# Side-chain choices in a minibinder for a bacterial EndoU protein

Target, an EndoU nuclease domain-containing protein from Enterococcus villorum: MLKSVEAGETLAVIEVEEAQAKAVLATEEKAVLTGSPNKLLVEKLPTTKYFQTKNLNHLAGEVKTAKDGKPILTGAHSQHPNFYAKESGIVYEPQGKVVEGMPYEAKVRYKVDGKIVTTKGPLSTVFPDNWNAEKITSEVERIIEMKKTAHVEPGKLTLQGTETGGKFDIEVEMNVKGNGRIELATVYPIVK

Starting minibinder, 63 residues: MEELIRQYTVVYAQYIALYAKEKALGGGGPDAGADRRRLAALERQFQSIILQMLDVQIRERDQ

Predicted complex (target, then binder):
């Protein structure tokens, strides 16, 4: 338990979780063109101090309707089985070499019935595949509470910190609400 | 926290009004230099207020 939070999961554990995620998605009716394709996985995850279900769905990837009526893909920052199964139709295409335990850039597409519905506009920066939900959320929450590097603007607070292993930085964007509540908006690793 | 929210609300309203003016004029209005300096000052006020609000929020959640 504690080792998965600090070092990420072993390959054997990930393989079991992948099989479980596949089974969960196999019980789902075909996804509609909008929404959260991995929502059945995400809804099984506990919320945390800063991560509500919407924040976990954003890590998994969300398909929304743009102003012009076209579908757009946002988020999608993890291929870990807590957030992702390939049966969802979301496809990550890593751009370049992927080093175990390191984040990477990927082109992310959403497909339905073999056809590309949309491609995420910018490349996504993706957490290491062996980082489960607990690892991502605990590292982000530690960074929020340490507040080492902060940038503020009206309505927005951006924090940055280094994950516990010292290998890469994580950017944390937070919304500052009119009632003074500061809520998580998005998180992603920084790829150098 | 209530005082910080009040301060945030006042500074936010001032910033939004001035930002909207600056955007509408494309940065070329007759007061452009003064407006940019005031926007920078408001941003510094935001920085102080927002970081204090976060610190309070963290302490409240730890209780």
């Amino acid at each position: 338990m504690l080792k998965s939070v600090e070092a990420g999961e072993t390959l054997a554990v990930i393989e079991v979780e992948e099989a479980q995620a596949k089974a969960v998605l196999a019980t789902e009716e075909k996804a509609v063109l909008t929404g959260s394709p991995n929502k059945l996985l995400v809804e099984k995850l506990p919320t945390t101090k800063y991560f509500q279900t919407k924040n976990l769905n954003h890590l998994a990837g969300e398909v929304k309707t743009a102003k012009d009526g076209k579908p757009i893909l946002t988020g999608a920052h993890s291929q870990h089985p807590n957030f992702y199964a390939k049966e969802s139709g979301i496809v990550y295409e890593p751009q370049g070499k992927v080093v175990e335990g390191m984040p990477y850039e990927a082109k992310v597409r959403y497909k339905v019935d073999g056809k590309i519905v949309t491609t995420k506009g910018p490349l996504s920066t993706v957490f290491p595949d062996n980082w489960n939900a607990e690892k991502i959320t605990s590292e982000v929450e530690r960074i929020i509470e340490m507040k080492k590097t902060a940038h503020v603007e009206p309505g927005k607070l951006t924090l940055q910190g280094t994950e516990t292993g010292g290998k890469f930085d994580i950017e944390v964007e937070m919304n500052v609400k009119g009632n003074g509540r500061i809520e998580l908006a998005t998180v992603y690793p920084i790829v150098k | 926290m209530e005082e910080l929210i009040r301060q945030y609300t006042v500074v936010y309203a001032q910033y939004i009004a001035l930002y909207a003016k600056e955007k509408a004029l494309g940065g070329g209005g007759p007061d452009a230099g003064a407006d940019r300096r005031r926007l920078a000052a408001l941003e510094r006020q935001f920085q102080s207020i927002i970081l204090q609000m976060l610190d309070v929020q963290i302490r409240e959640r730890d209780q």

The binder meets the target with two helices. Helix 1 lies against the target loops carrying P154, G155, N179 and G180. Helix 2 crosses the target's strand residues V152, L157, V176 and I182, passes K147 and E145, and ends beside K49 and Y50.

Every structure here is computed, and every gain, loss or tie is likewise an estimate rather than a measurement. Each step makes one mutation in the running best, initially the starting design, and is compared with it.

## The C-terminal end of helix 2

Problem 1. What does D55→L do in the binder's second helix?

Solution. The modelled interaction gets weaker. D55 forms a salt bridge with target K147, whereas the leucine variant cannot be placed reliably on the target. Leucine is roughly as long as aspartate but uncharged, so the lost attraction to lysine is a likely cause. D55 stays.

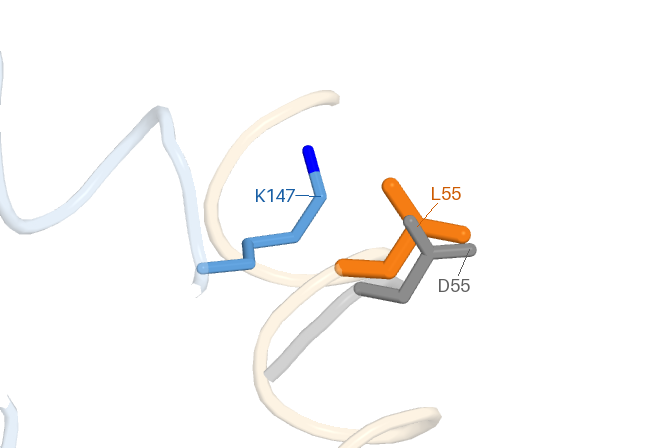
D55→L beside target K147, with the old side chain in gray, the new one in orange and the target in blue. Throughout, dashed lines are the polar contacts of just the one model drawn; the text counts only contacts that most of the models share.

Problem 2. How does the binder fare with D62→G, next to its last residue?

Solution. Predicted binding is essentially unchanged. D62 makes a salt bridge with target K49 but also sits near the negative charge of target E145. Glycine keeps no consistent contact. Removing an attraction and a repulsion together may roughly cancel out. The starting design remains the running best.

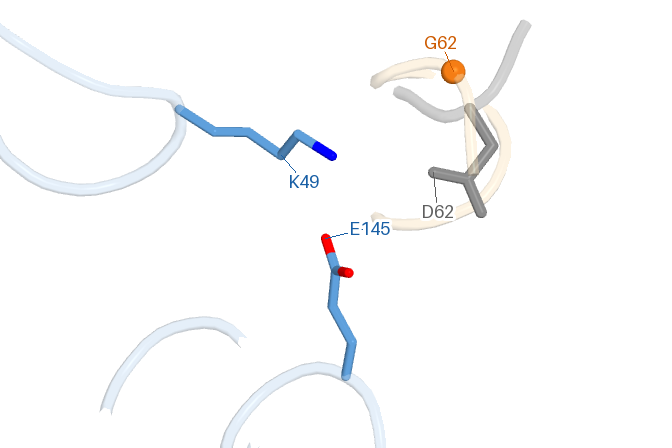
D62→G with target K49 and E145.

Problem 3. What follows from L54→Q, further back along helix 2?

Solution. The variant comes out far behind in the prediction. L54 rests against target K147 and I182, and with glutamine no dependable bound arrangement emerges. Isoleucine and the hydrocarbon stem of lysine offer a nonpolar surface, which probably gives a polar amide little in return for the water it sheds. L54 is retained.

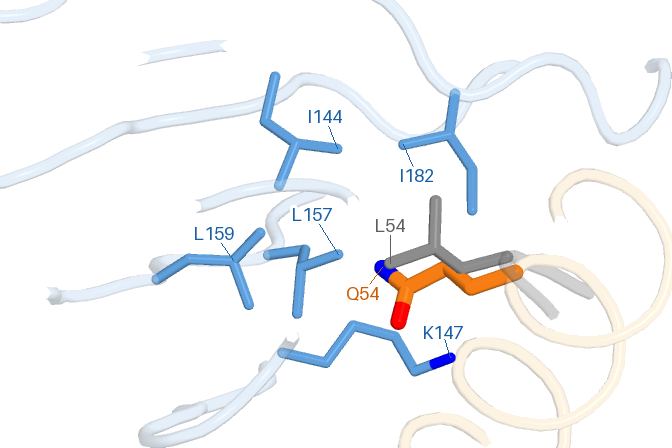
L54→Q, laid onto the earlier design's pose, among target I144, K147, L157, L159 and I182.

Problem 4. Where does D62→H leave the design?

Solution. It finishes about level in the prediction. Histidine hydrogen-bonds to target K49 and E145, replacing aspartate's salt bridge to the first and unfavorable closeness to the second. The two polar arrangements seem to be of similar worth, and the mutation is not carried forward.

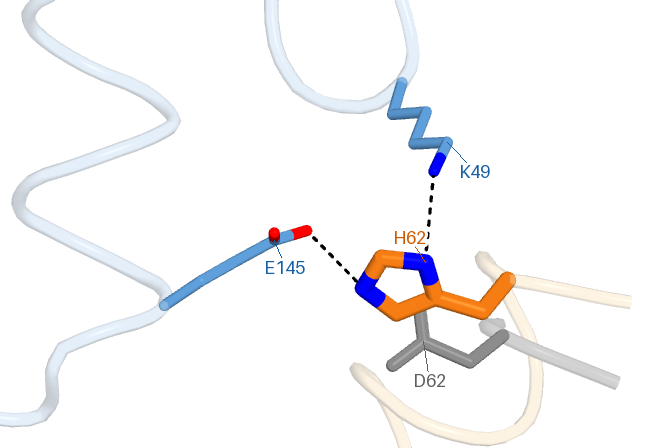
D62→H near target K49 and E145.

Problem 5. What is the effect of R61→M, one binder position earlier?

Solution. Predicted binding is improved. Arginine and methionine both lie against target K49 and Y50, so the partners are the same. Methionine offers a flexible, nonpolar chain to the lysine stem and tyrosine ring, and it may help by doing so without bringing a positive charge near K49. This variant becomes the running best.

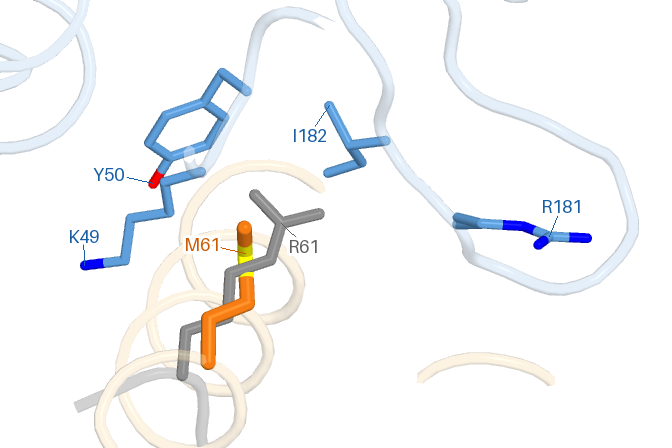
R61→M with target K49, Y50, R181 and I182.

Problem 6. How does M61→Y compare at the same position?

Solution. The modelled interaction holds about steady. Tyrosine keeps methionine's contacts with target K49 and Y50 and adds a hydrogen bond to target R181, while binder D55 gains packing against target K147. These additions bring no clear benefit, suggesting that an uncharged side chain covering K49 and Y50 is what matters. M61 stays.

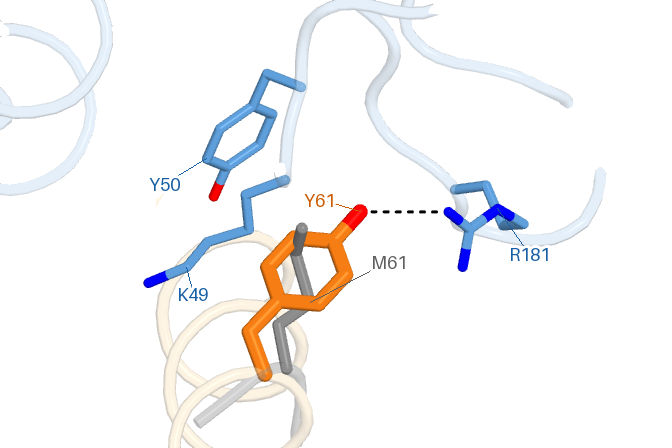
M61→Y beside target K49, Y50 and R181.

Problem 7. What happens with L54→S in helix 2?

Solution. Predicted binding is sharply reduced. In the running best, L54 nestles against target I144, K147 and I182; the serine variant has no trustworthy placement. Small and polar, serine probably leaves this nonpolar patch unfilled. The mutation is dropped.

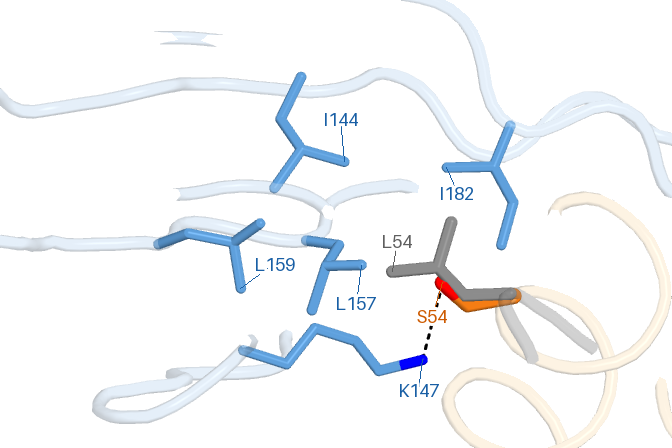
L54→S among target I144, K147, L157, L159 and I182.

Problem 8. How does the design respond to D62→F near the binder's tip?

Solution. It comes out behind in the prediction. Phenylalanine leans on target K49 and E145, but aspartate's salt bridge to K49 is gone. Glycine and histidine give up that bridge without a penalty, so the likelier trouble is a large hydrophobic ring beside two charged groups that it cannot hydrogen-bond with. D62 is kept.

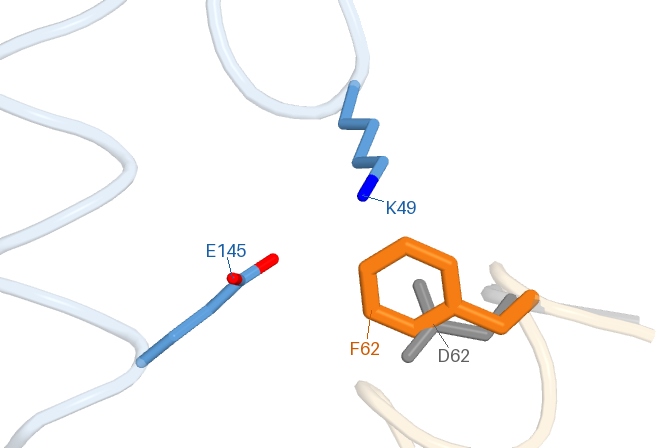
D62→F with target K49 and E145.

## Beside the target's N179 and K147 loops

Problem 9. What does I5→L do near the start of helix 1?

Solution. The prediction shows little difference. I5 touches target N179 and G180, while leucine touches only N179. The two side chains share their size and nonpolar character, and this loop appears to accept either branching pattern. The running best keeps I5.

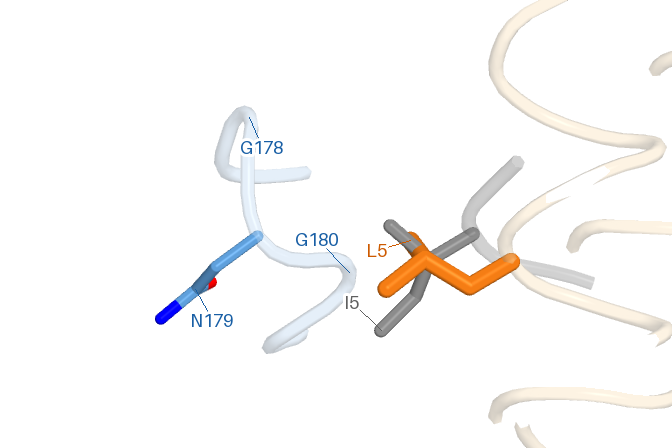
I5→L beside target G178, N179 and G180.

Problem 10. Back on helix 2, what comes of D55→E?

Solution. Predicted binding stays much the same. Glutamate, longer by one methylene group, preserves aspartate's salt bridge with target K147. Taken with the leucine result, this suggests that negative charge matters more here than exact reach. D55 remains in place.

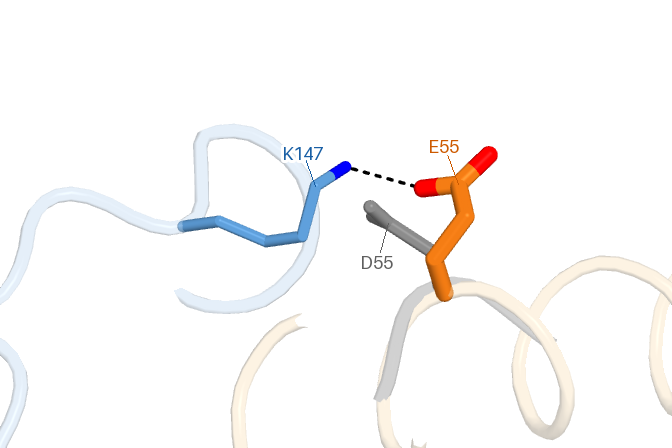
D55→E next to target K147.

Problem 11. How does the binder fare with L54→V?

Solution. The modelled interaction gets much weaker. Leucine contacts target I144, K147 and I182, but the valine variant's position on the target is uncertain. Valine is nonpolar too, yet it is shorter and branches next to the backbone, which suits a helix less well. Together with glutamine and serine, it implies that this position needs leucine's shape and reach as well as its hydrophobicity. L54 stays.

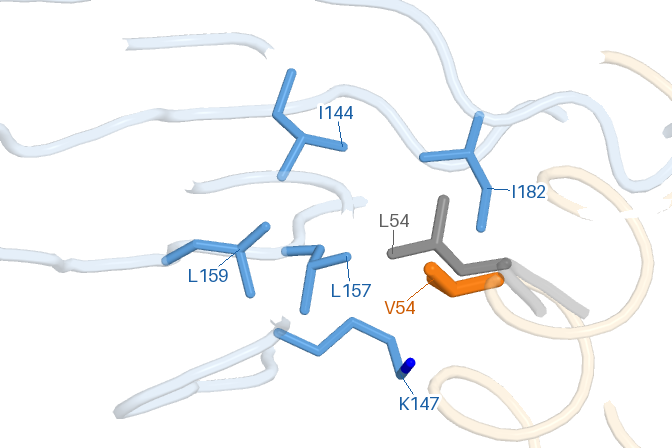
L54→V among target I144, K147, L157, L159 and I182.

## Around the target's V152 and P154

Problem 12. What is the result of Y12→A in helix 1?

Solution. The variant comes out ahead in the prediction. Y12 lies against target P154, which alanine only grazes. Meanwhile, new packing appears along helix 2: binder E43 meets target V152, binder L51 meets target L157, and binder D55 settles against target K147. Removing the bulky ring may let the whole binder seat itself better. A12 joins M61 in the running best.

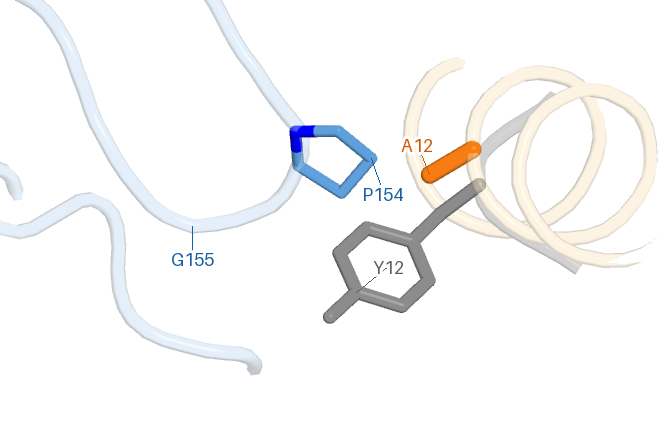
Y12→A with target P154 and G155.

Problem 13. What does E43→Y do in helix 2?

Solution. Predicted binding is about unchanged. Like glutamate, tyrosine rests on target V152, and it also hydrogen-bonds to that residue's backbone. Elsewhere, binder I50 and M53 gain contact with target V152 and G180 respectively, while binder L51 loses target L157. The gains and the loss may offset each other. E43 is retained.

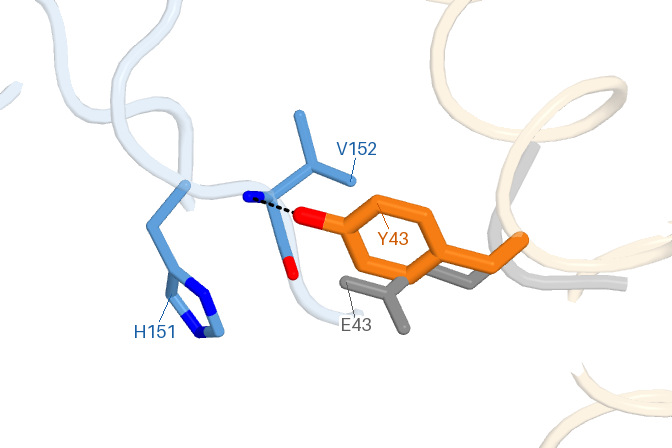
E43→Y near target H151 and V152.

Problem 14. One helical turn along, how does F46→L compare?

Solution. The modelled interaction gets stronger. Leucine touches the same target residues as phenylalanine, V152, E153 and P154, and binder M53 now reaches target G180. The smaller side chain may fit this stretch more comfortably. The M53 contact alone is an unlikely explanation, since it also appears in the previous step without a gain. L46 is carried forward.

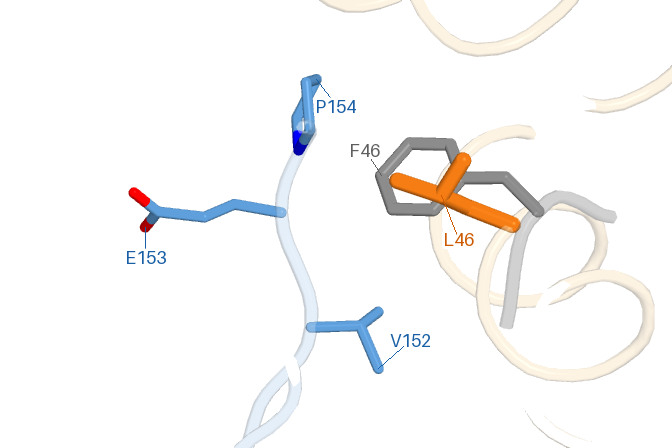
F46→L against target V152, E153 and P154.

## Along helix 1

Problem 15. What follows from the binder mutation Y19→R?

Solution. The two designs roughly tie in the prediction. Neither tyrosine nor arginine makes lasting contact with the target, which probably explains why exchanging an aromatic ring for a positive charge matters so little. Y19 stays.

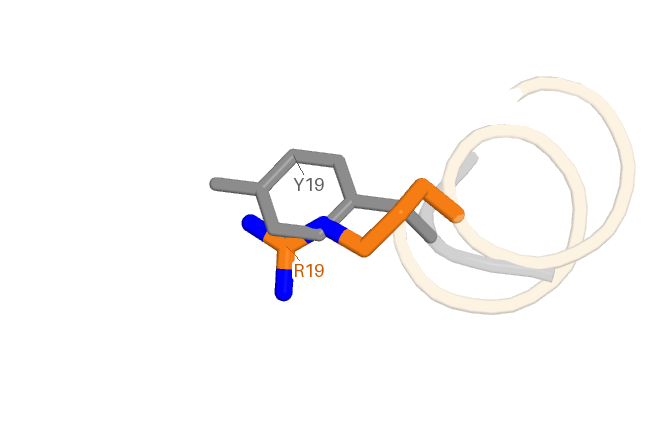
Y19→R, with no target residue near enough to be drawn.

Problem 16. What is the effect of A13→D on the same helix?

Solution. Predicted binding hardly moves. Although it neighbors binder position 12, residue 13 does not consistently touch the target as either alanine or aspartate. Binder M53 loses its contact with target G180, again suggesting that this contact contributes little alone. The mutation is not kept.

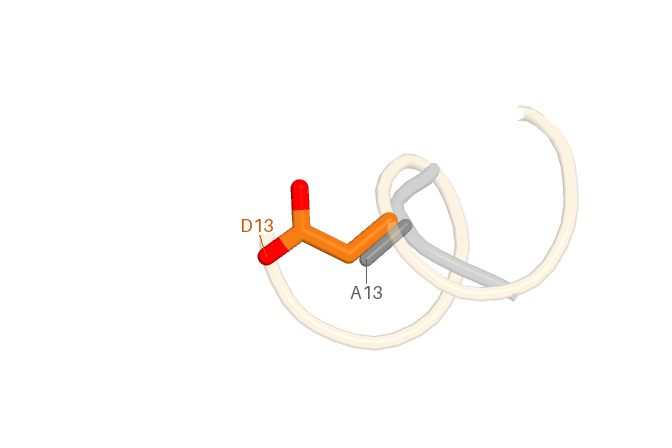
A13→D, with no target residue within drawing range.

## The whole interface

The best design overall carries R61→M, Y12→A and F46→L, and its predicted binding is greatly improved over the start, with a confidently modelled interface.

Its sequence: MEELIRQYTVVAAQYIALYAKEKALGGGGPDAGADRRRLAALERQLQSIILQMLDVQIREMDQ

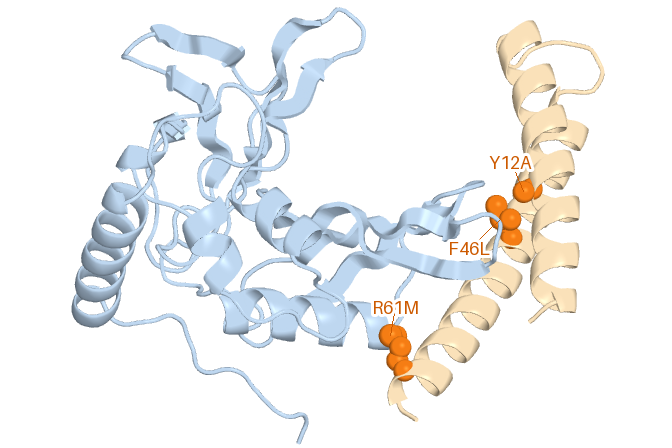
The final complex, with the target in pale blue, the binder in pale orange and the side chains that differ from the start as orange spheres.

The predictions favor leucine at binder position 54 above all, against target K147 and I182; shorter or polar replacements carry the largest penalties. Next to it, position 55 does best with an acid, either aspartate or glutamate, to pair with target K147. At binder position 61 they favor an uncharged side chain, methionine or tyrosine, over target K49 and Y50. Around target P154 they prefer less bulk, with alanine at binder position 12 and leucine at 46.

In the final model, binder Y8 and Q57 also hydrogen-bond to the backbone of target G155 and I182 respectively, and binder I50 covers target L157 and V176, though no step tests these residues. Binder positions 5, 13, 19 and 43 each tolerate the one alternative tried, and 62 accepts aspartate, glycine or histidine.

For stronger predicted binding, the binder should avoid glutamine, serine or valine at 54, leucine in place of the acid at 55, arginine at 61, phenylalanine at 62, and the original aromatic rings at 12 and 46.